# Antibody Fv mutations against an Asanoa ArsR-family regulator

The target is an ArsR-family DNA-binding transcriptional regulator from Asanoa, possibly a single domain of it: MTTMPQPSREQLDISRVLEALSNPIRQRVVAQLAATTDFRFTCGELLPDLPKSTATHHWRMLRDSGVVGVQRNGREFRAALRRDDLDARFPGLLDAVLTAVVPAHTELS

The starting Fv, with its heavy chain (HC) and light chain (LC) each numbered sequentially: VH: QVQLQQSGGGSVKPGGSLKLSCSASGFTSDDLLVSWVRQTPEKRLEWVASMDMDGETDYPDTVKGRFTISRDTVKNIVYLQMSSLRSEDTAMYYCVRHHGDEDYWGQGTTVTVSS VL: DVLLTQTPLSLPVSLGEQASISCRSSQSLLDKFGDTNLEWYLQKPGQSPKLLIYKASNRASGVPDRFSGSGSGTDFTLKISRVEAEDLGIYYCFQSISDPFTFGGGTKLEIK

Computed backbone of the complex, before any changes:
């Protein structure tokens, strides 16, 4: 598996992170990824019904901001939330977004 | 509907150059991965180039330094520049575009390298 | 490089018979997520290759259920339960776990 280019923890920028999290589609992806810390989801599984150009745009936004890491596994691309990096640089930010996107009462699976 | 149209093949002498093109309709953005796969006259399939969404390229040793994959994202065209061609490069060349868990293959373009 | 060895090279069959094609890998194709990165393609005469099976055993969209894939690790089999005329062509296995990506040598399915 090869990690795709991404900003280091020290390079994370609050304005870029907030821009990445400002869109409902990207918020849904982040909420799905929040249940895991590994690269189990393929990029195709997370945005299955979007036009291909739209899906690639969203993956660029999430990766370039540092919200999501992407790893190439052969010809597959898999994603994971960069929770530890986000929590270290912006304590409480990710949790506040997840609380707003995933209502607390329905989160209790 | 995604449609891939290939062009640019032909006959050339050893040491020559060709540039293959693969245009797409039905979507307008970068692929997660694009590849070129060739099929020899003996019907063997060989991967010969790939480029990811960041423009990072990869090649097998058999063509490294002679083949270059590139793209024009505005026109939605993927290219394969082939130089220093040899007789063993004679093949049908397919472009392959990878989107999520799907791939789309072009119709193929014939390249013949002979004296 | 991962070597994929297909057998047989040519498989003559009568229509309605079962066909079985083997692919053996020089190394395991199992990734750390439990997925086996082996695919099967069919190339019908005059056409580009088309995906039949992905991850060793999953049929691609539109592929009839007479096609089945099995195996794990290094040994894989594609079975066609009742061969039809539209199934004729060259079958390739393919791995994408390791660069460079590699194909098997192909198996030509043809009428006796």
């Amino acid at each position: 598996m090869t990690t795709m280019p991404q900003p280091s923890r020290e390079q994370l920028d609050i304005s870029r992170v907030l821009e990445a999290l400002s869109n409902p589609i990207r918020q849904r992806v982040v909420a799905q990824l929040a249940a895991t810390t590994d690269f189990r989801f393929t990029c195709g599984e997370l945005l299955p019904d979007l036009p291909k150009s739209t899906a690639t745009h969203h993956w660029r936004m999430l990766r370039d901001s540092g919200v999501v890491g992407v790893q190439r596994n052969g010809r597959e691309f898999r994603a994971a939330l960069r929770r530890d990096d986000l929590d270290a640089r912006f304590p409480g930010l990710l949790d506040a977004v997840l609380t707003a996107v995933v209502p607390a009462h329905t989160e209790l699976s | 509907q995604v449609q891939l149209q290939q062009s640019g093949g032909g006959s050339v002498k050893p040491g020559g150059s060709l540039k293959l093109s693969c245009s797409a309709s039905g979507f307008t953005s970068d692929d997660l991965l694009v590849s070129w796969v060739r099929q020899t006259p003996e019907k063997r399939l060989e991967w010969v180039a790939s480029m990811d969404m960041d423009g990072e390229t990869d090649y097998p040793d058999t063509v490294k330094g002679r083949f270059t994959i590139s793209r024009d994202t505005v026109k939605n065209i993927v290219y394969l520049q082939m130089s220093s061609l040899r007789s063993e490069d004679t093949a049908m060349y397919y472009c392959v575009r990878h989107h999520g868990d799907e791939d789309y293959w072009g119709q193929g373009t014939t390249v013949t390298v002979s004296s | 490089d991962v070597l994929l060895t297909q057998t047989p090279l040519s498989l003559p069959v009568s229509l309605g018979e079962q066909a079985s094609i083997s692919c053996r890998s020089s190394q395991s194709l199992l990734d750390k997520f439990g997925d086996t990165n082996l695919e099967w393609y069919l190339q019908k005469p005059g056409q580009s290759p088309k995906l039949l099976i992905y991850k060793a055993s999953n049929r691609a969209s539109g592929v009839p259920d007479r096609f089945s894939g099995s195996g794990s690790g290094t040994d894989f089999t594609l079975k066609i339960s009742r061969v039809e005329a539209e199934d004729l062509g060259i079958y390739y296995c393919f791995q994408s776990i390791s660069d460079p990506f590699t194909f098997g040598g192909g198996t030509k399915l043809e009428i006796k």

All structures and binding effects here are computed predictions, not measurements.

## HC D30N and LC D35R

HC D30 only grazes target R60, while LC D35 forms a salt bridge with target R78. With both replaced, predicted affinity falls.

The model cannot place this mutant reliably, so its contacts are unknown. Putting an arginine where an acid paired with R78 probably turns attraction into repulsion, but the two mutations are not tested separately. The starting design remains the parent.

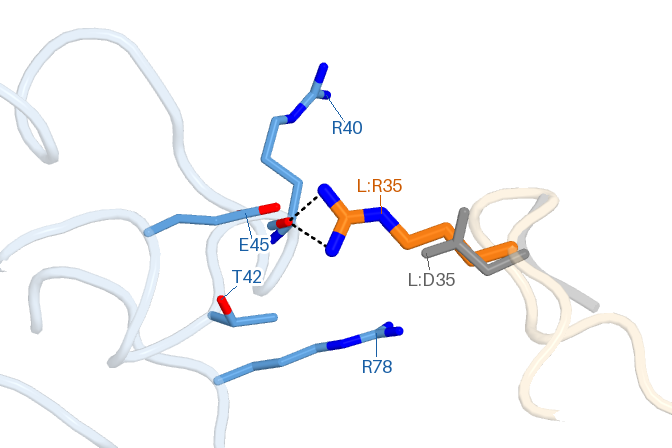
LC D35R with target R40, T42, E45 and R78, showing the old side chain in gray, the new one in orange and target residues in blue. The close-ups each come from a single predicted structure, whose polar contacts are dashed; the text goes by what most predictions agree on, which may be fewer bonds.

## LC K32F

LC K32, in CDR-L1, makes marginal contact with target M1. The phenylalanine mutant is less likely to bind, by the model, and is dropped.

Its binding mode is uncertain, and losing such a faint contact does not explain the result.

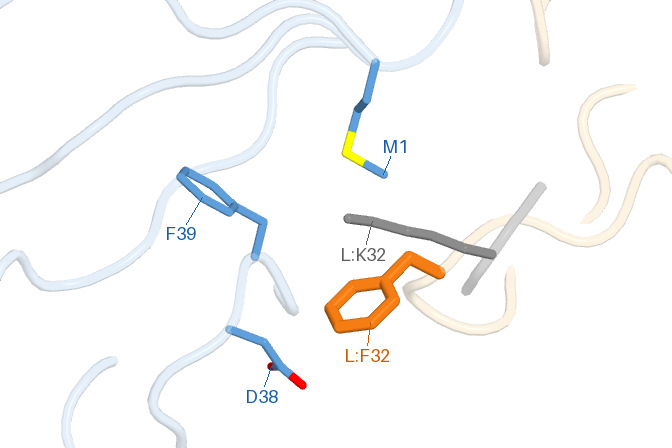
LC K32F with target M1, D38 and F39.

## LC F101D

The ring of LC F101, in CDR-L3, rests against target G74 and R75. Aspartate here lowers predicted affinity, so the parent stays.

No dependable pose emerges. An acid near an arginine can look attractive, but this position probably needs a broad side chain to cover the glycine backbone and the flank of R75.

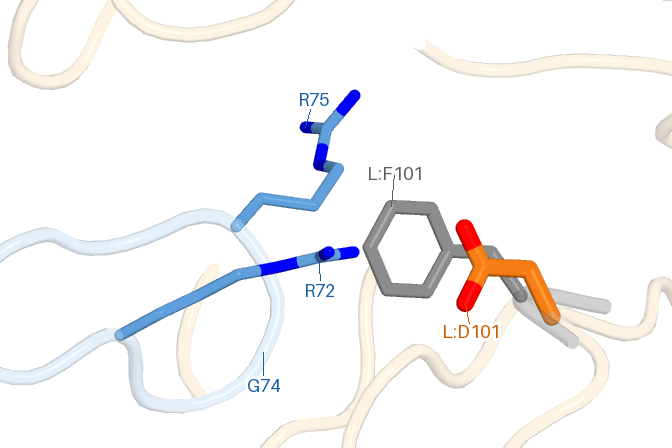
LC F101D with target R72, G74 and R75.

## LC F33Q

LC F33 reaches from CDR-L1 to target M1, F39, R40 and R78. Predicted affinity falls with glutamine, and phenylalanine is retained.

The model finds no convincing arrangement for the complex. A flexible amide is likely a poor substitute for a flat ring that can lie against both aromatic and arginine side chains.

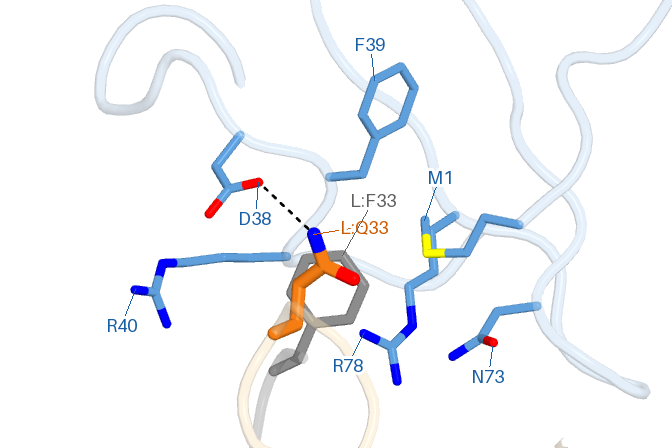
LC F33Q with target M1, D38, F39, R40, N73 and R78.

## HC L33N and LC S96T

HC L33, in CDR-H1, leans on target R75 and F77, and LC S96, in CDR-L3, also touches R75. Together the mutations leave predicted affinity about level, and neither is kept.

The pose shifts, with HC N33 contacting only F77 and LC T96 moving to target G74. The HC G100 backbone gains a hydrogen bond to R75 and LC F33 reaches target N73, while LC F94 loses R75 and LC F101 loses G74. Gains and losses seem to cancel.

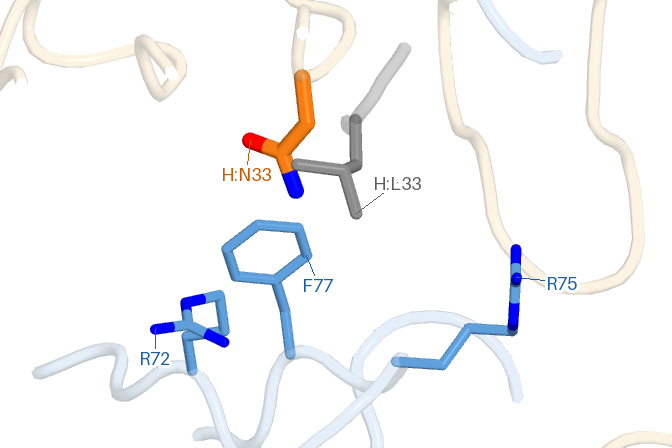
HC L33N with target R72, R75 and F77.

## HC D103G

HC D103, in CDR-H3, makes a salt bridge with target R75. By the model, the glycine mutant is about as likely to bind as the parent, which stays in place.

Glycine has no lasting target contact. Elsewhere, HC D30 picks up target T56 and HC L33 loses target F77. The bridge may be dispensable because LC E39 already offers R75 an acidic partner.

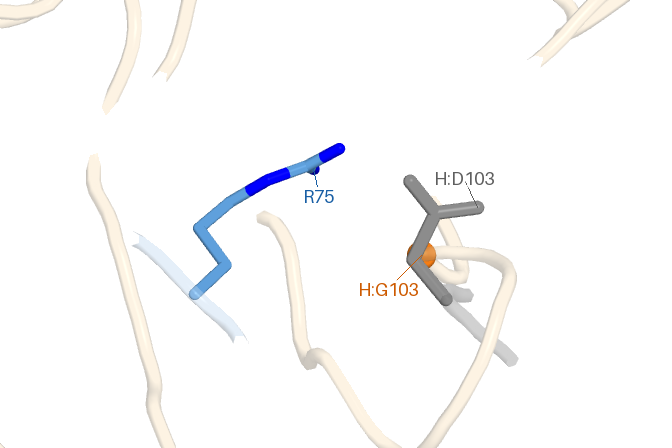
HC D103G with target R75.

## HC L32W

HC L32, in CDR-H1, sits against target F77. With tryptophan, predicted affinity rises, and this mutant becomes the parent.

The indole keeps F77 and extends to target C43 and W59, while LC F33 adds a contact with target D38. The larger ring probably covers nonpolar surface that leucine cannot reach.

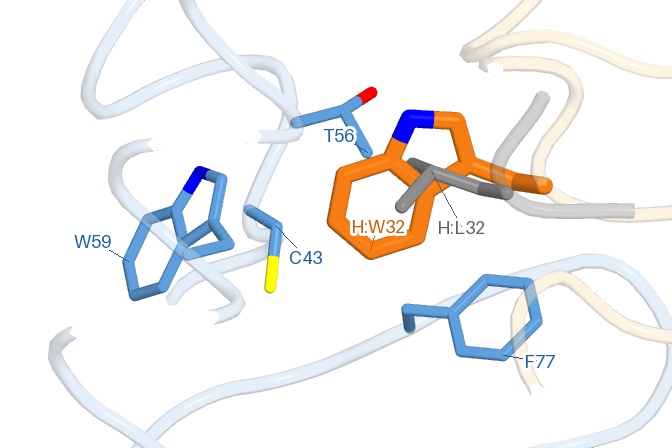
HC L32W with target C43, T56, W59 and F77.

## LC F33R

In this parent, LC F33 touches target M1, D38, F39, R40 and R78. The model rates the arginine mutant less likely to bind, and it is discarded.

Its placement is unreliable. Although D38 is nearby, the mutation removes the ring and puts positive charge beside R40 and R78, and either could account for the loss.

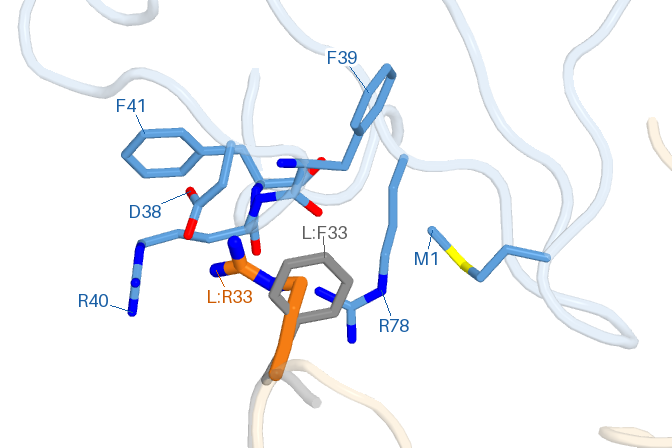
LC F33R laid onto the parent's pose, with target M1, D38, F39, R40, F41 and R78.

## HC S29L and LC F101W

HC S29, in CDR-H1, has no persistent target contact, and LC F101 now lies against target G74. The pair raises predicted affinity, so both are carried forward.

HC L29 still makes no stable contact, and LC W101 just brushes target R72 and G74. The larger change is in CDR-H1, where HC D31 gains contact with target T56 and a salt bridge to target R60. HC W32 leaves target C43, W59 and F77 for target K52. That rearrangement may explain the gain, but neither mutation can be credited alone.

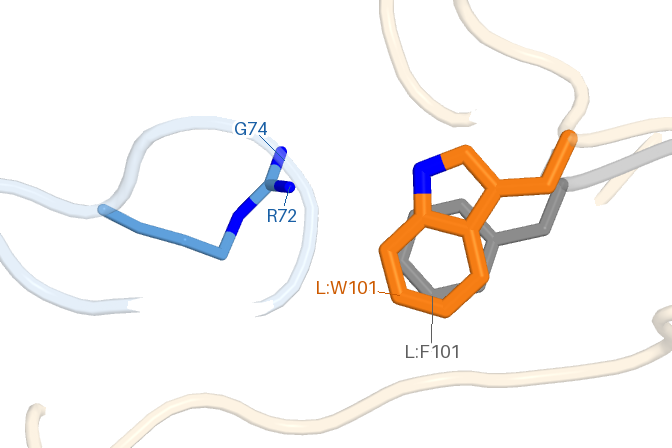
LC F101W with target R72 and G74.

## LC F33I

LC F33 now contacts target F39, R40, N73 and R78. Isoleucine brings predicted affinity down and is not adopted.

It keeps F39, R40 and R78 but misses N73. HC D31 gains target S53 and the HC M53 backbone hydrogen-bonds to target R60, while HC D101 loses a salt bridge to target K52 and HC E102 loses contact with that lysine. Taken with glutamine and arginine, this suggests that the site wants a ring, and that hydrophobicity alone is not enough.

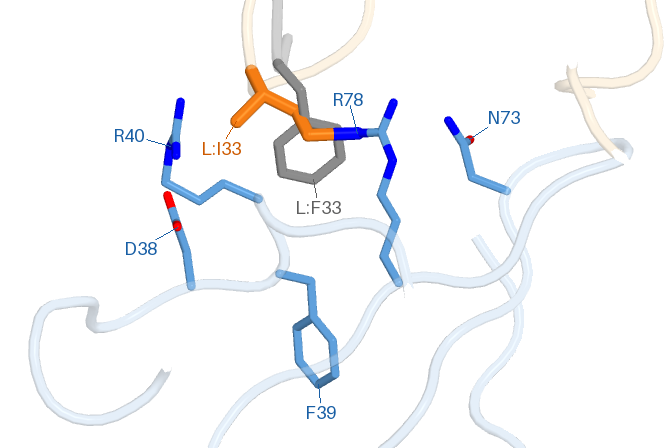
LC F33I with target D38, F39, R40, N73 and R78.

## HC W32V and LC E39W

HC W32 lies along target K52, and LC E39, in CDR-L1, both touches and forms a salt bridge with target R75. Predicted affinity falls sharply for the double mutant, leaving the parent unchanged.

HC V32 makes no consistent target contact, and LC W39 touches R75 without pairing its charge. Also lost are the HC D31 bridge to target R60, the HC L33 contact with target R72 and the HC G100 backbone hydrogen bond to R75. HC R97 ends up near the like-charged K52.

New hydrogen bonds, from HC D31 to target T56 and from LC Y41 to R75, apparently cannot compensate. Losing the indole and losing the acid may both hurt, in unknown proportions.

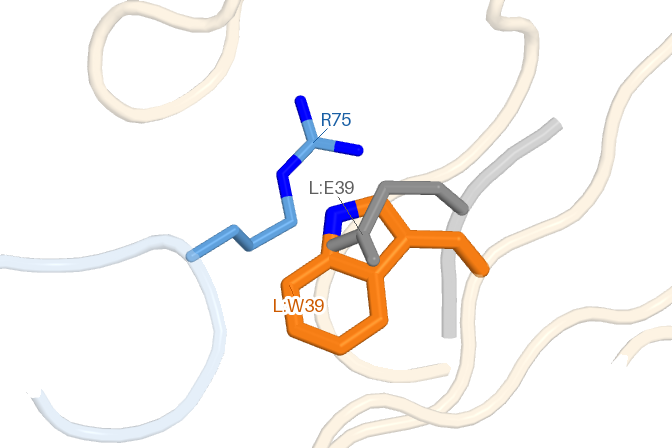
LC E39W with target R75.

## HC D54F

HC D54, in CDR-H2, is salt-bridged to target R63. Phenylalanine makes the Fv more likely to bind, by the model, and joins the parent.

The ring nestles against target W59, R60, R63 and V70. HC D31 gains target S53 and a backbone hydrogen bond to target T56, which HC M53 now touches too. HC D101 and E102 let go of target K52, and LC K55 no longer crowds the like-charged target R78. Covering the tryptophan, valine and arginine stems is probably worth more than the original ion pair.

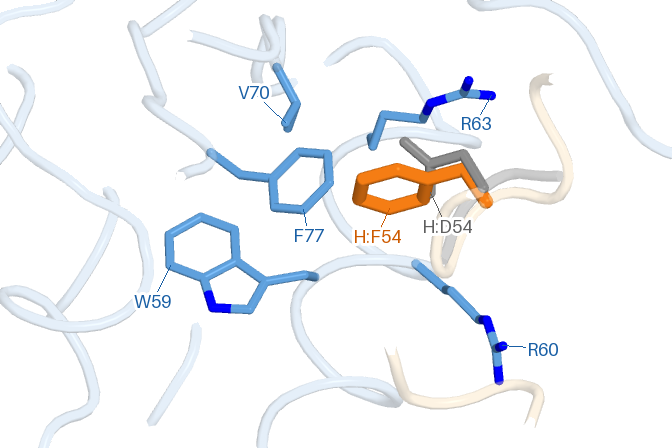
HC D54F with target W59, R60, R63, V70 and F77, the old binder laid onto the new pose.

## HC D58Y

HC D58, also in CDR-H2, is only just in contact with target R72. Predicted affinity rises with tyrosine, giving a new parent.

The ring settles against R72, with no other contact changes apparent. Aromatic faces pair well with arginine through stacking and cation–π interactions, which may be what the short aspartate lacks.

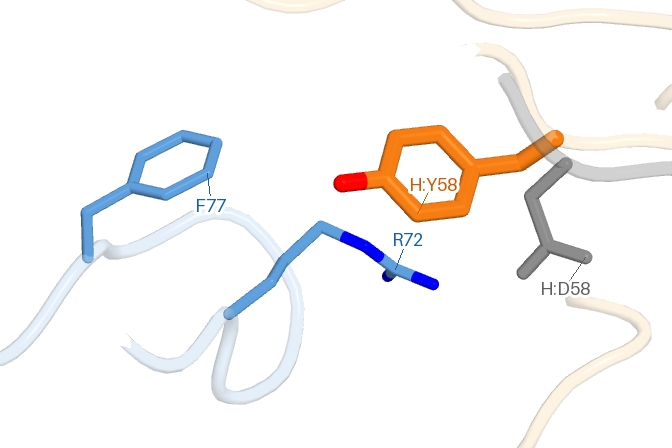
HC D58Y with target R72 and F77.

## HC V34I and HC E102D

Neither HC V34 in CDR-H1 nor HC E102 in CDR-H3 holds a target contact in this parent. Predicted affinity hardly moves, and the pair is not taken up.

The replacements also stay clear of the target, so little effect is unsurprising for such conservative swaps.

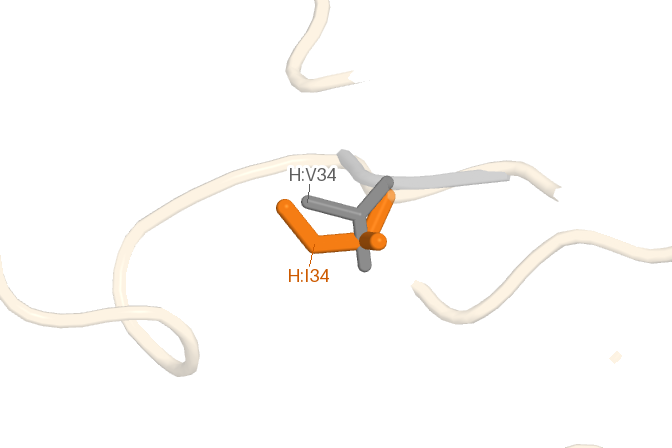
HC V34I, with no target residue close enough to draw.

## LC F33Y

LC F33 still meets target F39, R40, N73 and R78. Tyrosine leaves the modelled likelihood of binding essentially unchanged, and phenylalanine stays.

The new ring touches the same residues. Its hydroxyl seems tolerated without adding anything, which supports the idea that the aromatic ring is what matters.

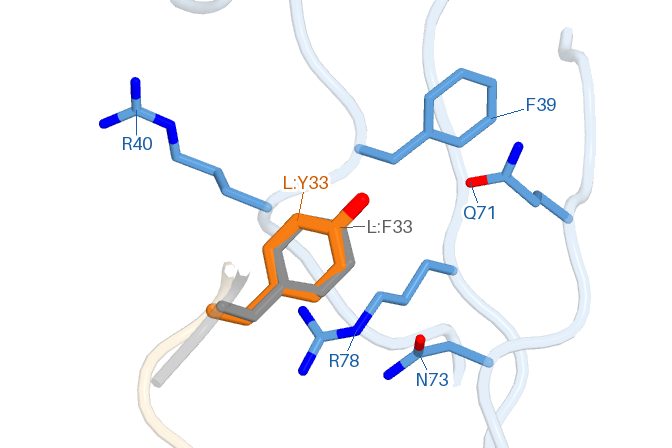
LC F33Y with target F39, R40, Q71, N73 and R78.

## The resulting Fv and what the target favors

The best design carries HC S29L, L32W, D54F and D58Y plus LC F101W: VH: QVQLQQSGGGSVKPGGSLKLSCSASGFTLDDWLVSWVRQTPEKRLEWVASMDMFGETYYPDTVKGRFTISRDTVKNIVYLQMSSLRSEDTAMYYCVRHHGDEDYWGQGTTVTVSS VL: DVLLTQTPLSLPVSLGEQASISCRSSQSLLDKFGDTNLEWYLQKPGQSPKLLIYKASNRASGVPDRFSGSGSGTDFTLKISRVEAEDLGIYYCFQSISDPWTFGGGTKLEIK

Its predicted affinity is far above that of the starting Fv, and its interface is modelled with confidence.

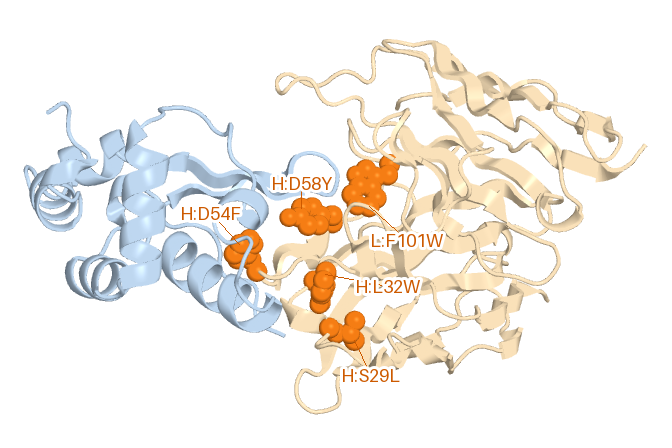
The final complex, with the target in pale blue, the binder in pale orange and side chains that differ from the start as orange spheres.

The predictions favor aromatic side chains against this arginine-rich surface. HC F54 covers target W59, R60, R63 and V70, HC Y58 meets target R72, and phenylalanine or tyrosine at LC 33 spans target F39, R40, N73 and R78. Tryptophan is favored at HC 32, although its partner changes and ends up being target K52. LC 101 appears to need a ring over target G74 and R75, though tryptophan's own contribution is not isolated.

Polar contacts complete the modelled interface, with HC D31 hydrogen-bonding through backbone to target K52 and T56, and LC K55 pairing with target E76. The acids at LC 35 and LC 39, facing target R78 and R75, look worth keeping, though each is replaced only in a double mutant. Other salt bridges seem less valuable, since HC D103 can go at little predicted cost and HC 54 does better with a ring.

The predictions argue against glutamine, arginine or isoleucine at LC 33, aspartate at LC 101 and phenylalanine at LC 32. That last case is a caution against adding rings indiscriminately: the model favors them where they have target surface to lie against.